# Side chain choices for a minibinder against phosphoribosyl-dephospho-CoA transferase

The starting design is a 65-residue helical minibinder that rests its first and third helices against phosphoribosyl-dephospho-CoA transferase from Streptosporangiaceae. However plausible they look, all structures and binding effects here are computed predictions, not measurements.

Target sequence: MAVTMAVTMAVTMKATTRPHDLLRLTGSAALGTVLTTVLPHWARASLTACPWVVVRRAPHPPGLIPVGVRGPGRSRRHAMFVPAGSVVLRVSPEELAGRRPRLSRLAATVSAVAVRLADEMGGEAVWGPVGSVGFELATGHPATHPESDLDLLIRAPHRIEPATAARLAAALTALPSVVDCQLETPCGGISLNEWAGGRRPVMARTCDGPELVDDPWARG

Starting design: SKIDTAIVLLFQGRDKQTKEAARFLKRESPDKEYIKELARWRLKYFADKMSPELKEFLREVLEEN

Predicted starting complex, target first:
């Protein structure tokens, strides 16, 4: 049984860019003047070494994409906008689900996640690594270390029953790495653990900021 | 891309750069309605770090025919 649920990325730039997508930007010459004048030195250095940014969940004007520049090391981030025309490649988290992390513990964890999602949600589940694991898998640039967690995104356009969420959350606690799982719902990103825990309302991360919602799937 | 650069600077430049970018876009953009939409966005969603001078300029852009 193939466990790879990599959704074929839309081949055109017409596809909607979504939070957690990884974008490779055009060569630095077109952005060089802007980068020199608006970015911290470390962010400019990061883009020079690795011209990839992560799509953020944020309000944005038409034609601009809200992104974050990852810093060297642990948790430095710089928020900015890039013109949609500066993007030369888009990689979704789903495309990364079949790639093997460099560190064996993370690789074992990703493999186990694939099995557990198939068990609980069926073979058509759409998911992928995000955060440091996703960045490293997409770019080839080192971003993980021996203590890295696995940040995980599940596309959840349809309601996940709380009992299913509870079984999945429990299964994820048994894995070799700590797994931080987010569900992408019509109302925004929510924590799997929060939804599984049964308390309402839950916090949804929307493009307009955090909102408390009773049902993340009520919007449509 | 001087237009693309100016659009980025409109939202993320320092005060002087942002004013210069706004003037450039008003003068050089072929799509005047798009520039008005960007001005509405800058005034509405990112106003907390905007100089009074830039704010006034953007309002003038919105009022021009």
């Amino acid at each position: 049984m193939a466990v790879t649920m990599a959704v074929t990325m839309a081949v055109t730039m017409k596809a909607t860019t979504r939070p957690h997508d990884l974008l490779r930007l055009t060569g630095s010459a077109a952005l060089g003047t802007v980068l020199t004048t608006v970015l911290p030195h470390w962010a400019r250095a990061s883009l020079t070494a690795c011209p990839w940014v992560v799509v953020r969940r944020a309000p944005h004007p038409p034609g601009l994409i809200p992104v974050g520049v990852r810093g060297p090391g642990r948790s430095r981030r710089h928020a900015m906008f890039v013109p949609a025309g500066s993007v030369v490649l888009r990689v979704s988290p789903e495309e990364l689900a079949g790639r093997r992390p460099r560190l064996s513990r993370l690789a074992a964890t990703v493999s186990a996640v694939a099995v557990r999602l198939a068990d609980e949600m069926g073979g058509e589940a759409v998911w992928g690594p995000v955060g440091s694991v996703g960045f490293e898998l997409a770019t080839g640039h080192p971003a993980t270390h021996p203590e890295s967690d696995l940040d995980l995104l599940i596309r959840a356009p349809h309601r996940i029953e709380p009992a299913t969420a509870a079984r999945l959350a429990a299964a994820l606690t048994a894995l070799p790495s700590v797994v931080d799982c987010q569900l992408e719902t019509p109302c925004g990103g929510i924590s799997l653990n929060e939804w599984a825990g049964g308390r309402r309302p839950v916090m949804a991360r929307t493009c307009d900021g955090p909102e408390l919602v009773d049902d993340p799937w009520a919007r449509g | 891309s001087k237009i693309d650069t100016a659009i980025v600077l409109l939202f993320q430049g320092r005060d002087k750069q942002t004013k210069e970018a706004a003037r450039f876009l008003k003068r050089e953009s072929p799509d005047k309605e798009y520039i008005k939409e960007l001005a509405r966005w800058r005034l509405k969603y990112f106003a907390d770090k905007m100089s009074p001078e830039l704010k006034e300029f953007l309002r003038e852009v919105l009022e021009e025919n």

On binder helix 1, Asp4 and Val8 meet target Pro83, while Thr5 and Val8 meet Val34 on a target helix. Further along, Ile7 lies against target Leu64, and Phe11 against target Pro61, Leu64 and Phe81. Binder Gln12 reaches a target strand, touching Met80 and hydrogen bonding to the backbone of Phe81.

Helix 3 covers the target's proline-rich loop, Pro59 to Pro62. Binder Trp41 lies along it, Tyr34 and Glu37 meet target Pro62, and Phe46 touches target Pro61 and Phe81. Each trial below modifies the best design so far, called the parent, and is compared with it.

## Around target Phe81

Trial 1 models F11I, which appears to enhance binding. The isoleucine on helix 1 keeps the ring's target partners, Pro61, Leu64 and Phe81. Meanwhile, binder Trp41 gains contact with target Phe81, and binder Tyr45 with target Pro59. A smaller, branched side chain may cover this nonpolar patch while leaving helix 3 more room to settle. This design becomes the parent.

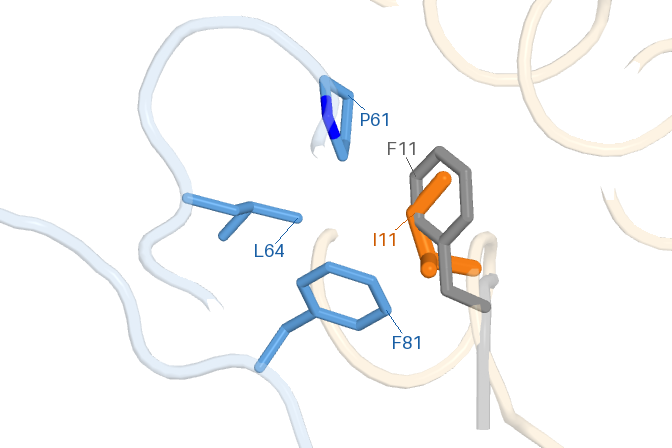
F11I beside target Pro61, Leu64 and Phe81, with the old side chain in gray, the new one in orange and target residues in blue. These views use one predicted model apiece and draw its polar contacts as dashes; the text counts only contacts that most of the models share.

After F46H in trial 2, the binder is expected to bind more loosely. Phe46 on helix 3 rests against target Phe81, whereas histidine only grazes it. The smaller, more polar ring is probably a poorer partner for that hydrophobic side chain, and a new contact from binder Gln12 to Phe81 does not compensate.

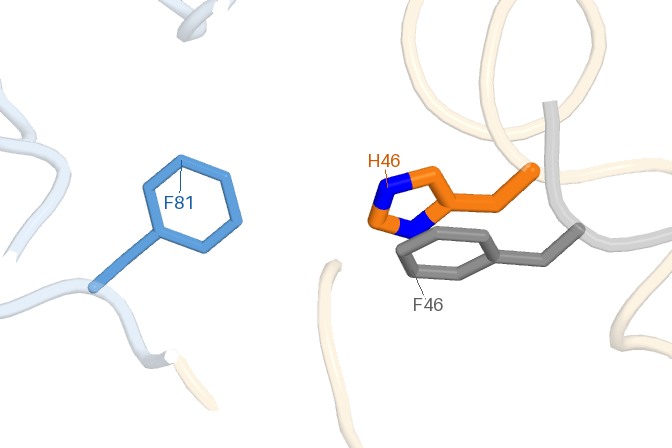
F46H beside target Phe81.

The sequence containing D4L, T5W, L9S and I11F, in trial 3, is predicted to bind more loosely. On helix 1, Leu4 still meets target Pro83, Trp5 meets target Val34, and the restored Phe11 has the isoleucine's partners. Ser9 loses the leucine's light touch on target Thr37 and Val38. The binder also shifts, picking up Met1, Val3 and Val7 at the target's N-terminus while its Trp41 leaves target Phe81. Reversing F11I plausibly contributes, but the blame cannot be apportioned, and the parent stands.

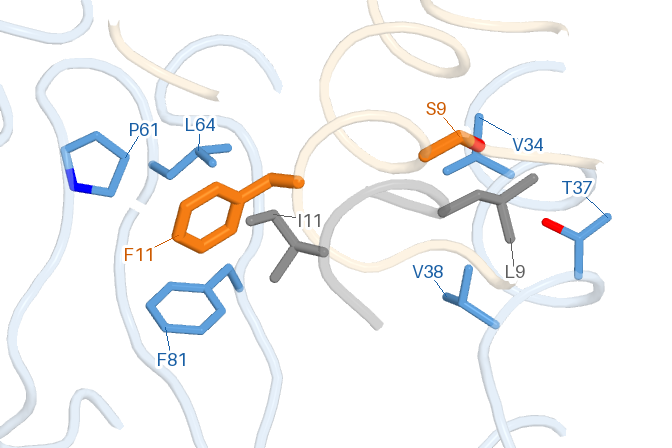
I11F and L9S with target Val34, Thr37, Val38, Pro61, Leu64 and Phe81.

Against the parent, trial 4's I7V, Q12E, W41F and Y45H are predicted to leave binding about the same. Binder Val7 still reaches target Leu64, and Glu12 keeps target Met80 and the backbone hydrogen bond while adding packing against Phe81. On helix 3, Phe41 and His45 retain their predecessors' contacts, though on helix 1 Ile11 loses target Pro61. These fairly conservative substitutions may each be tolerated, or their effects may cancel. The set is not kept.

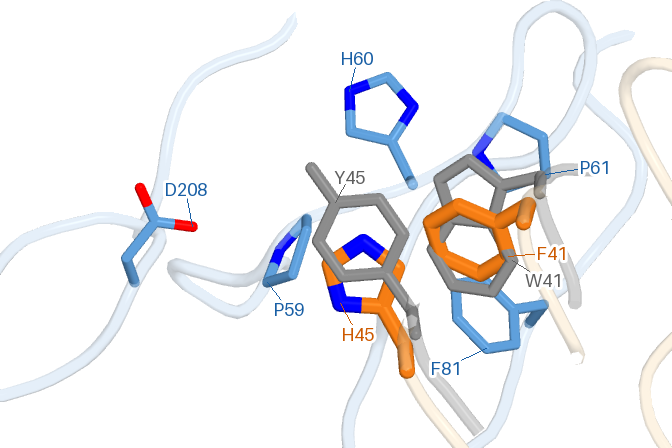
W41F and Y45H with target Pro59, His60, Pro61, Phe81 and Asp208.

## From the binder's periphery to the target's loop and strand

Trial 5 models P52D, which appears to impair binding. Neither proline nor aspartate at this helix 4 position makes a lasting contact with the target. Binder Gln12 gains packing against target Phe81, but the contacts do not explain the loss. An effect on the binder's own shape is possible, and Pro52 stays.

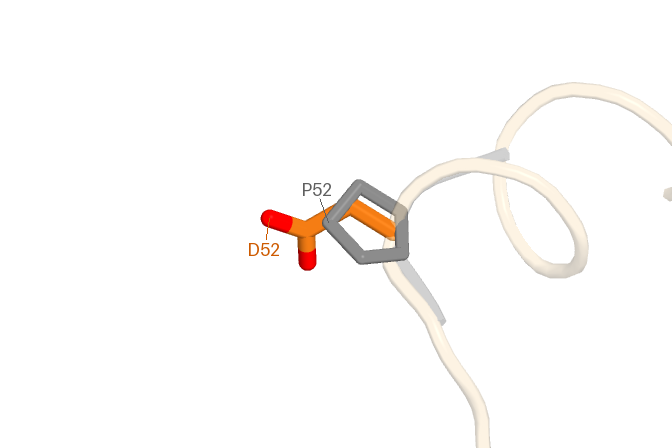
P52D, with no target residue close enough to be drawn.

After L38R in trial 6, the binder is expected to bind far more loosely. Leu38 on helix 3 sits against target Pro61, while the arginine variant cannot be placed reliably on the target. A proline ring offers a nonpolar surface and no counter-charge, so burying arginine there would presumably be costly. The leucine is retained.

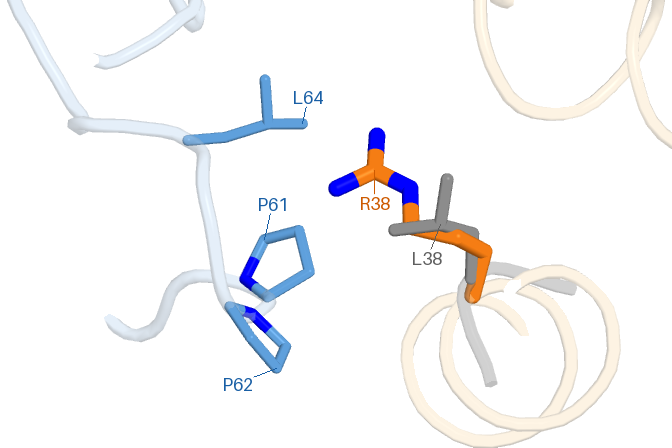
L38R laid onto the parent's pose, near target Pro61, Pro62 and Leu64.

The sequence containing Q12Y, in trial 7, is predicted to bind much more loosely. Tyrosine keeps the hydrogen bond to the target's Phe81 backbone, but trades packing against Met80 for Val38 and Phe81. Elsewhere, binder Ile11 loses target Phe81, and binder Leu38 loses target Pro61. The rigid, bulky ring may wedge neighboring parts of the interface apart, so the surviving hydrogen bond counts for little. The parent is unchanged.

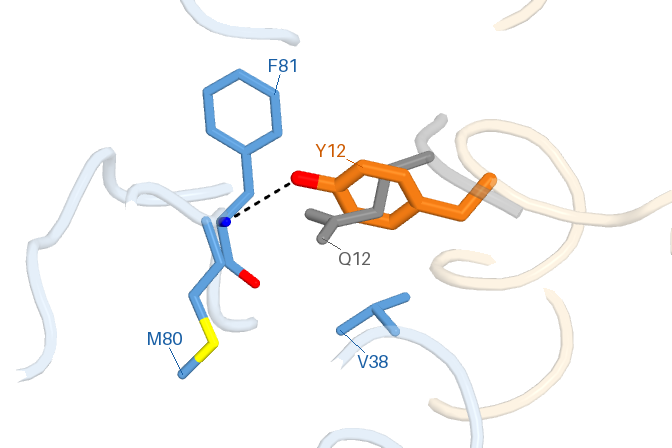
Q12Y with target Val38, Met80 and Phe81.

Against the parent, trial 8's T5A, L10M, Q12M and W41F are predicted to make a better binder. Binder Ala5 still touches target Val34, position 10 has no regular target partner before or after, and Phe41 covers target Pro59, His60, Pro61 and Phe81 as tryptophan does. Binder Met12 gives up the backbone hydrogen bond but spans target Val38, Met80 and Phe81. A flexible, nonpolar chain may fit where tyrosine cannot, although no substitution here is isolated well enough to take the credit. All four pass into the new parent.

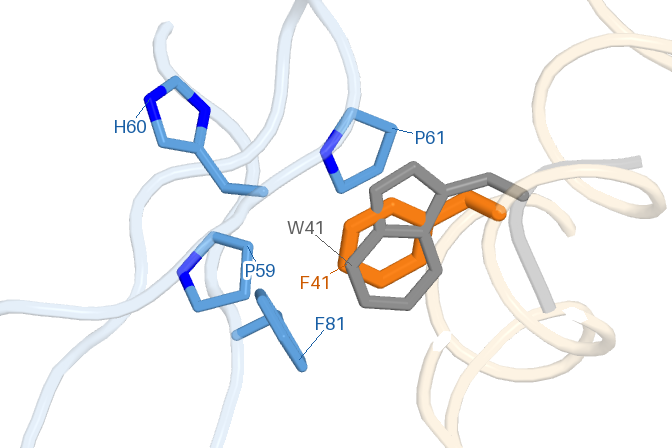
W41F with target Pro59, His60, Pro61 and Phe81.

## Helix 3 and the proline-rich loop

Trial 9 models K2E, Y34W, F41Q and Y45R together, and they appear to impair binding severely. In the parent, Lys2 only brushes target Ala30, while Tyr34, Phe41 and Tyr45 line the target loop. The variant has no dependable placement from which to read new contacts. Aromatic faces stack well on prolines, so exchanging two for polar side chains is a reasonable, though unproven, suspect. Nothing is carried forward.

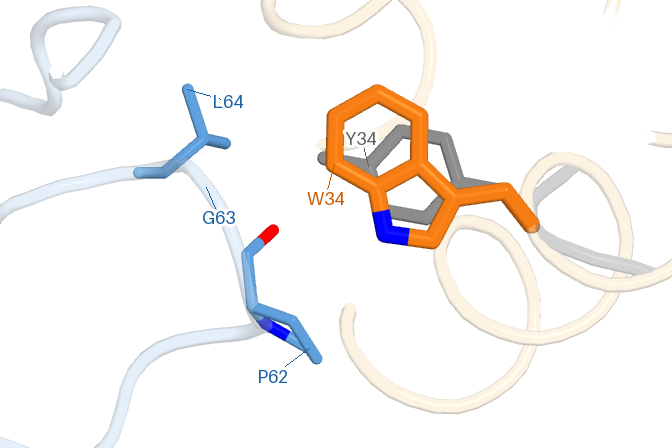
Y34W laid onto the parent's pose, near target Pro62, Gly63 and Leu64.

After Y34K in trial 10, the binder is expected to bind far more loosely. Binder Tyr34 both lies against target Pro62 and hydrogen bonds to its backbone, whereas lysine holds no persistent contact. Lysine can donate hydrogen bonds too, so the tyrosine's advantage probably lies in presenting a donor and a flat packing surface together. Tyr34 stays.

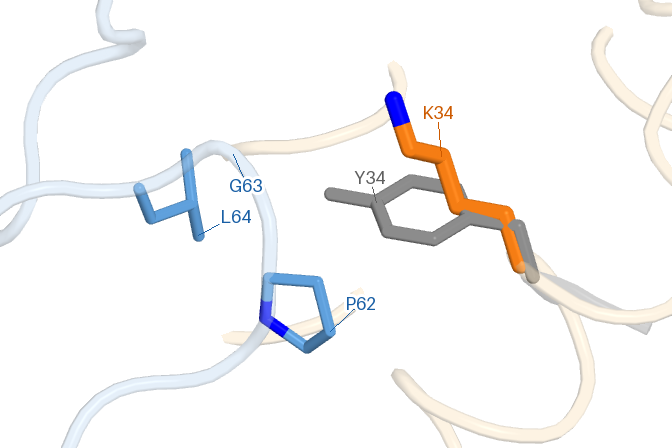
Y34K with target Pro62, Gly63 and Leu64.

The sequence containing K2W, D4L, A5Y and F41T, in trial 11, is predicted to bind much more loosely. The first three substitutions add bulk where the parent faces target Ala30, Pro83 and Val34, respectively, and the fourth removes the ring covering the target loop and Phe81. No trustworthy bound arrangement emerges. Crowding along helix 1, lost packing on helix 3 or both could be responsible, and the set is dropped.

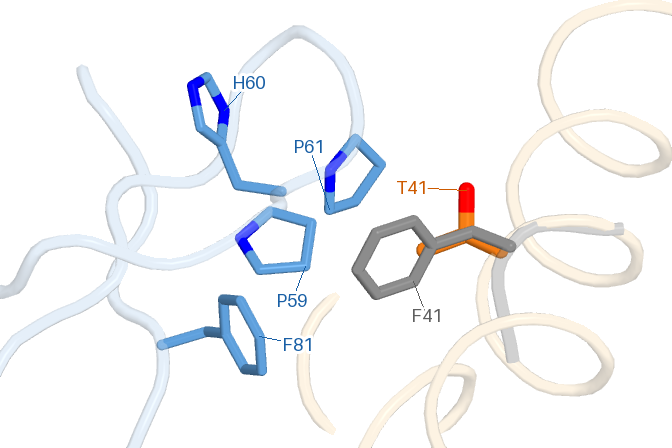
F41T laid onto the parent's pose, near target Pro59, His60, Pro61 and Phe81.

Against the parent, F41M in trial 12 is predicted to make a far poorer binder. Methionine keeps target Pro59, His60 and Pro61 but loses Phe81. Since both tryptophan and phenylalanine can bridge the loop and that strand residue, this position seems to need a broad aromatic face as well as hydrophobicity. Binder Phe41 is retained.

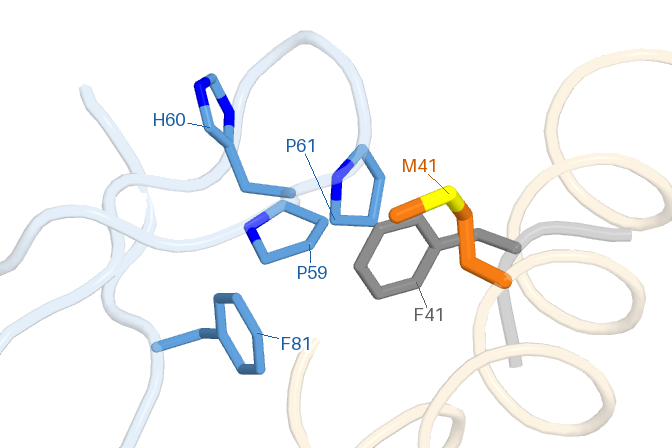
F41M with target Pro59, His60, Pro61 and Phe81.

## Helix 1 and its neighbors at the interface

Trial 13 models L9K, which appears to impair binding. In the current parent, Leu9 rests against target Val34. Lysine contacts target Thr37 instead, and binder Gln17 gains a hydrogen bond to that threonine's backbone. These additions seemingly fail to repay the lost nonpolar contact with valine, so Leu9 stays.

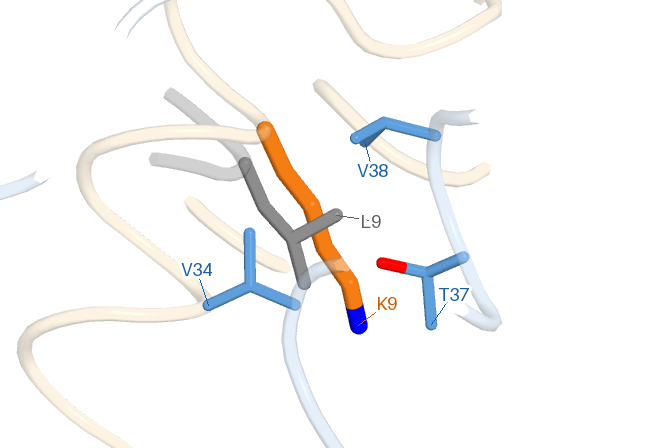
L9K with target Val34, Thr37 and Val38.

After I7A in trial 14, the binder is expected to bind tighter. Ile7 on helix 1 sits against target Leu64, which alanine hardly reaches, so the contacts alone do not explain the gain. Alanine favors helices more than the beta-branched isoleucine or valine does, and it might also relieve crowding. This design becomes the parent.

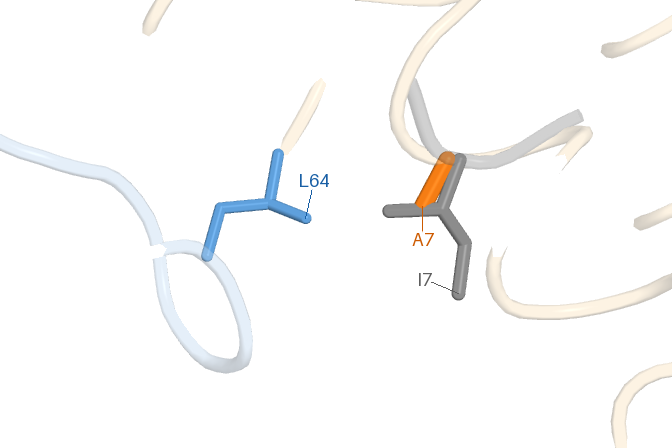
I7A beside target Leu64.

The sequence containing G13M, in trial 15, is predicted to bind far more loosely. Gly13, in the binder loop after helix 1, just skims target Val38, and the methionine variant finds no convincing position on the target. There may be no room for a side chain, or the turn may need backbone angles that glycine adopts most easily. The glycine is kept.

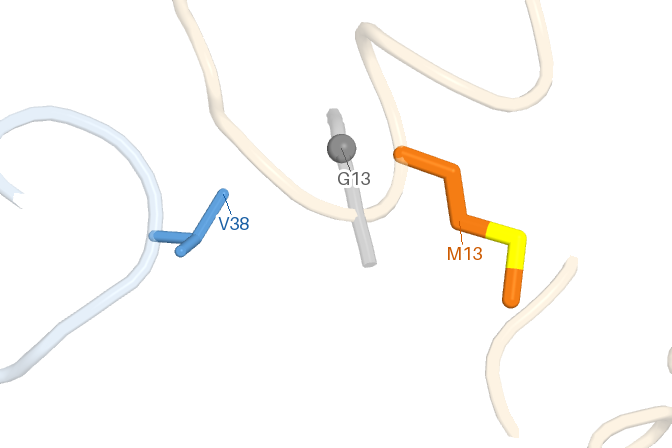
G13M laid onto the parent's pose, near target Val38.

Against the parent that now carries Ala7, F41M in trial 16 is predicted to make a much poorer binder. As in trial 12, methionine holds target Pro59, His60 and Pro61 but loses Phe81. Seeing the same loss in both backgrounds supports the idea of an aromatic bridge, and the substitution is dropped.

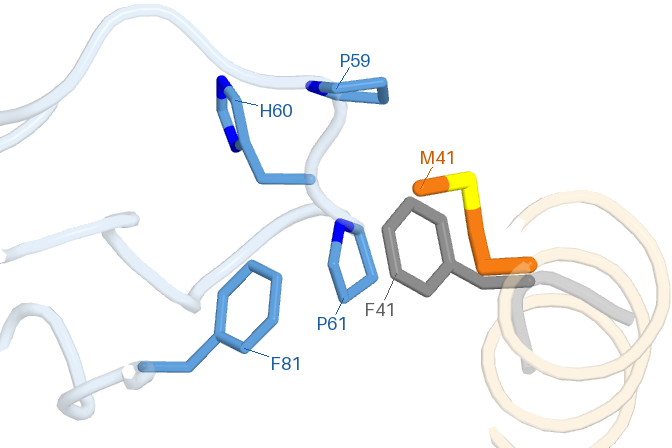
F41M beside target Pro59, His60, Pro61 and Phe81.

## The interface as a whole

The best design overall comes from trial 14 and carries T5A, I7A, L10M, F11I, Q12M and W41F. It is predicted to bind far better than the start, with a confidently modeled interface.

Final design: SKIDAAAVLMIMGRDKQTKEAARFLKRESPDKEYIKELARFRLKYFADKMSPELKEFLREVLEEN

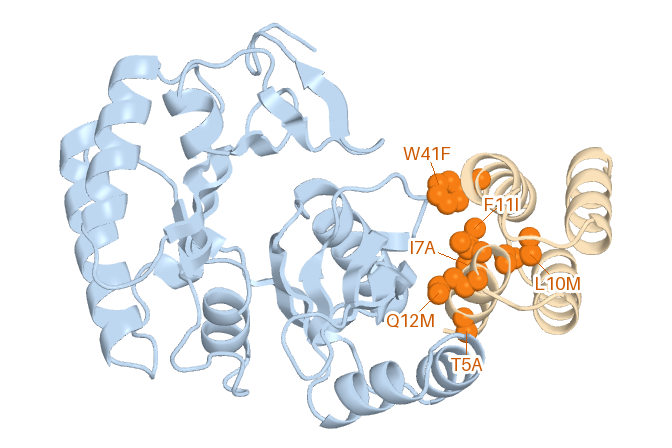
The final complex, with the target in pale blue, the binder in pale orange and side chains that differ from the start as orange spheres.

The predictions favor a largely nonpolar binder face covering the target's proline-rich loop and Phe81. On helix 3, that means an aromatic ring at 41 to bridge the two, tyrosine at 34 for target Pro62, leucine at 38 for target Pro61 and phenylalanine at 46 for target Phe81. Binder Tyr45 covers target Pro59, though it is never tested alone.

On helix 1, they favor modest bulk: alanine at 7, isoleucine at 11 and leucine at 9, which joins Val8 against target Val34. Alanine at 5 and flexible methionine at 12 are supported only as part of a group.

They argue against positive charges at binder positions 9, 34 and 38, tyrosine at 12, methionine at 41 and histidine at 46. They also favor keeping binder Gly13 and Pro52, even though these make little or no contact with the target.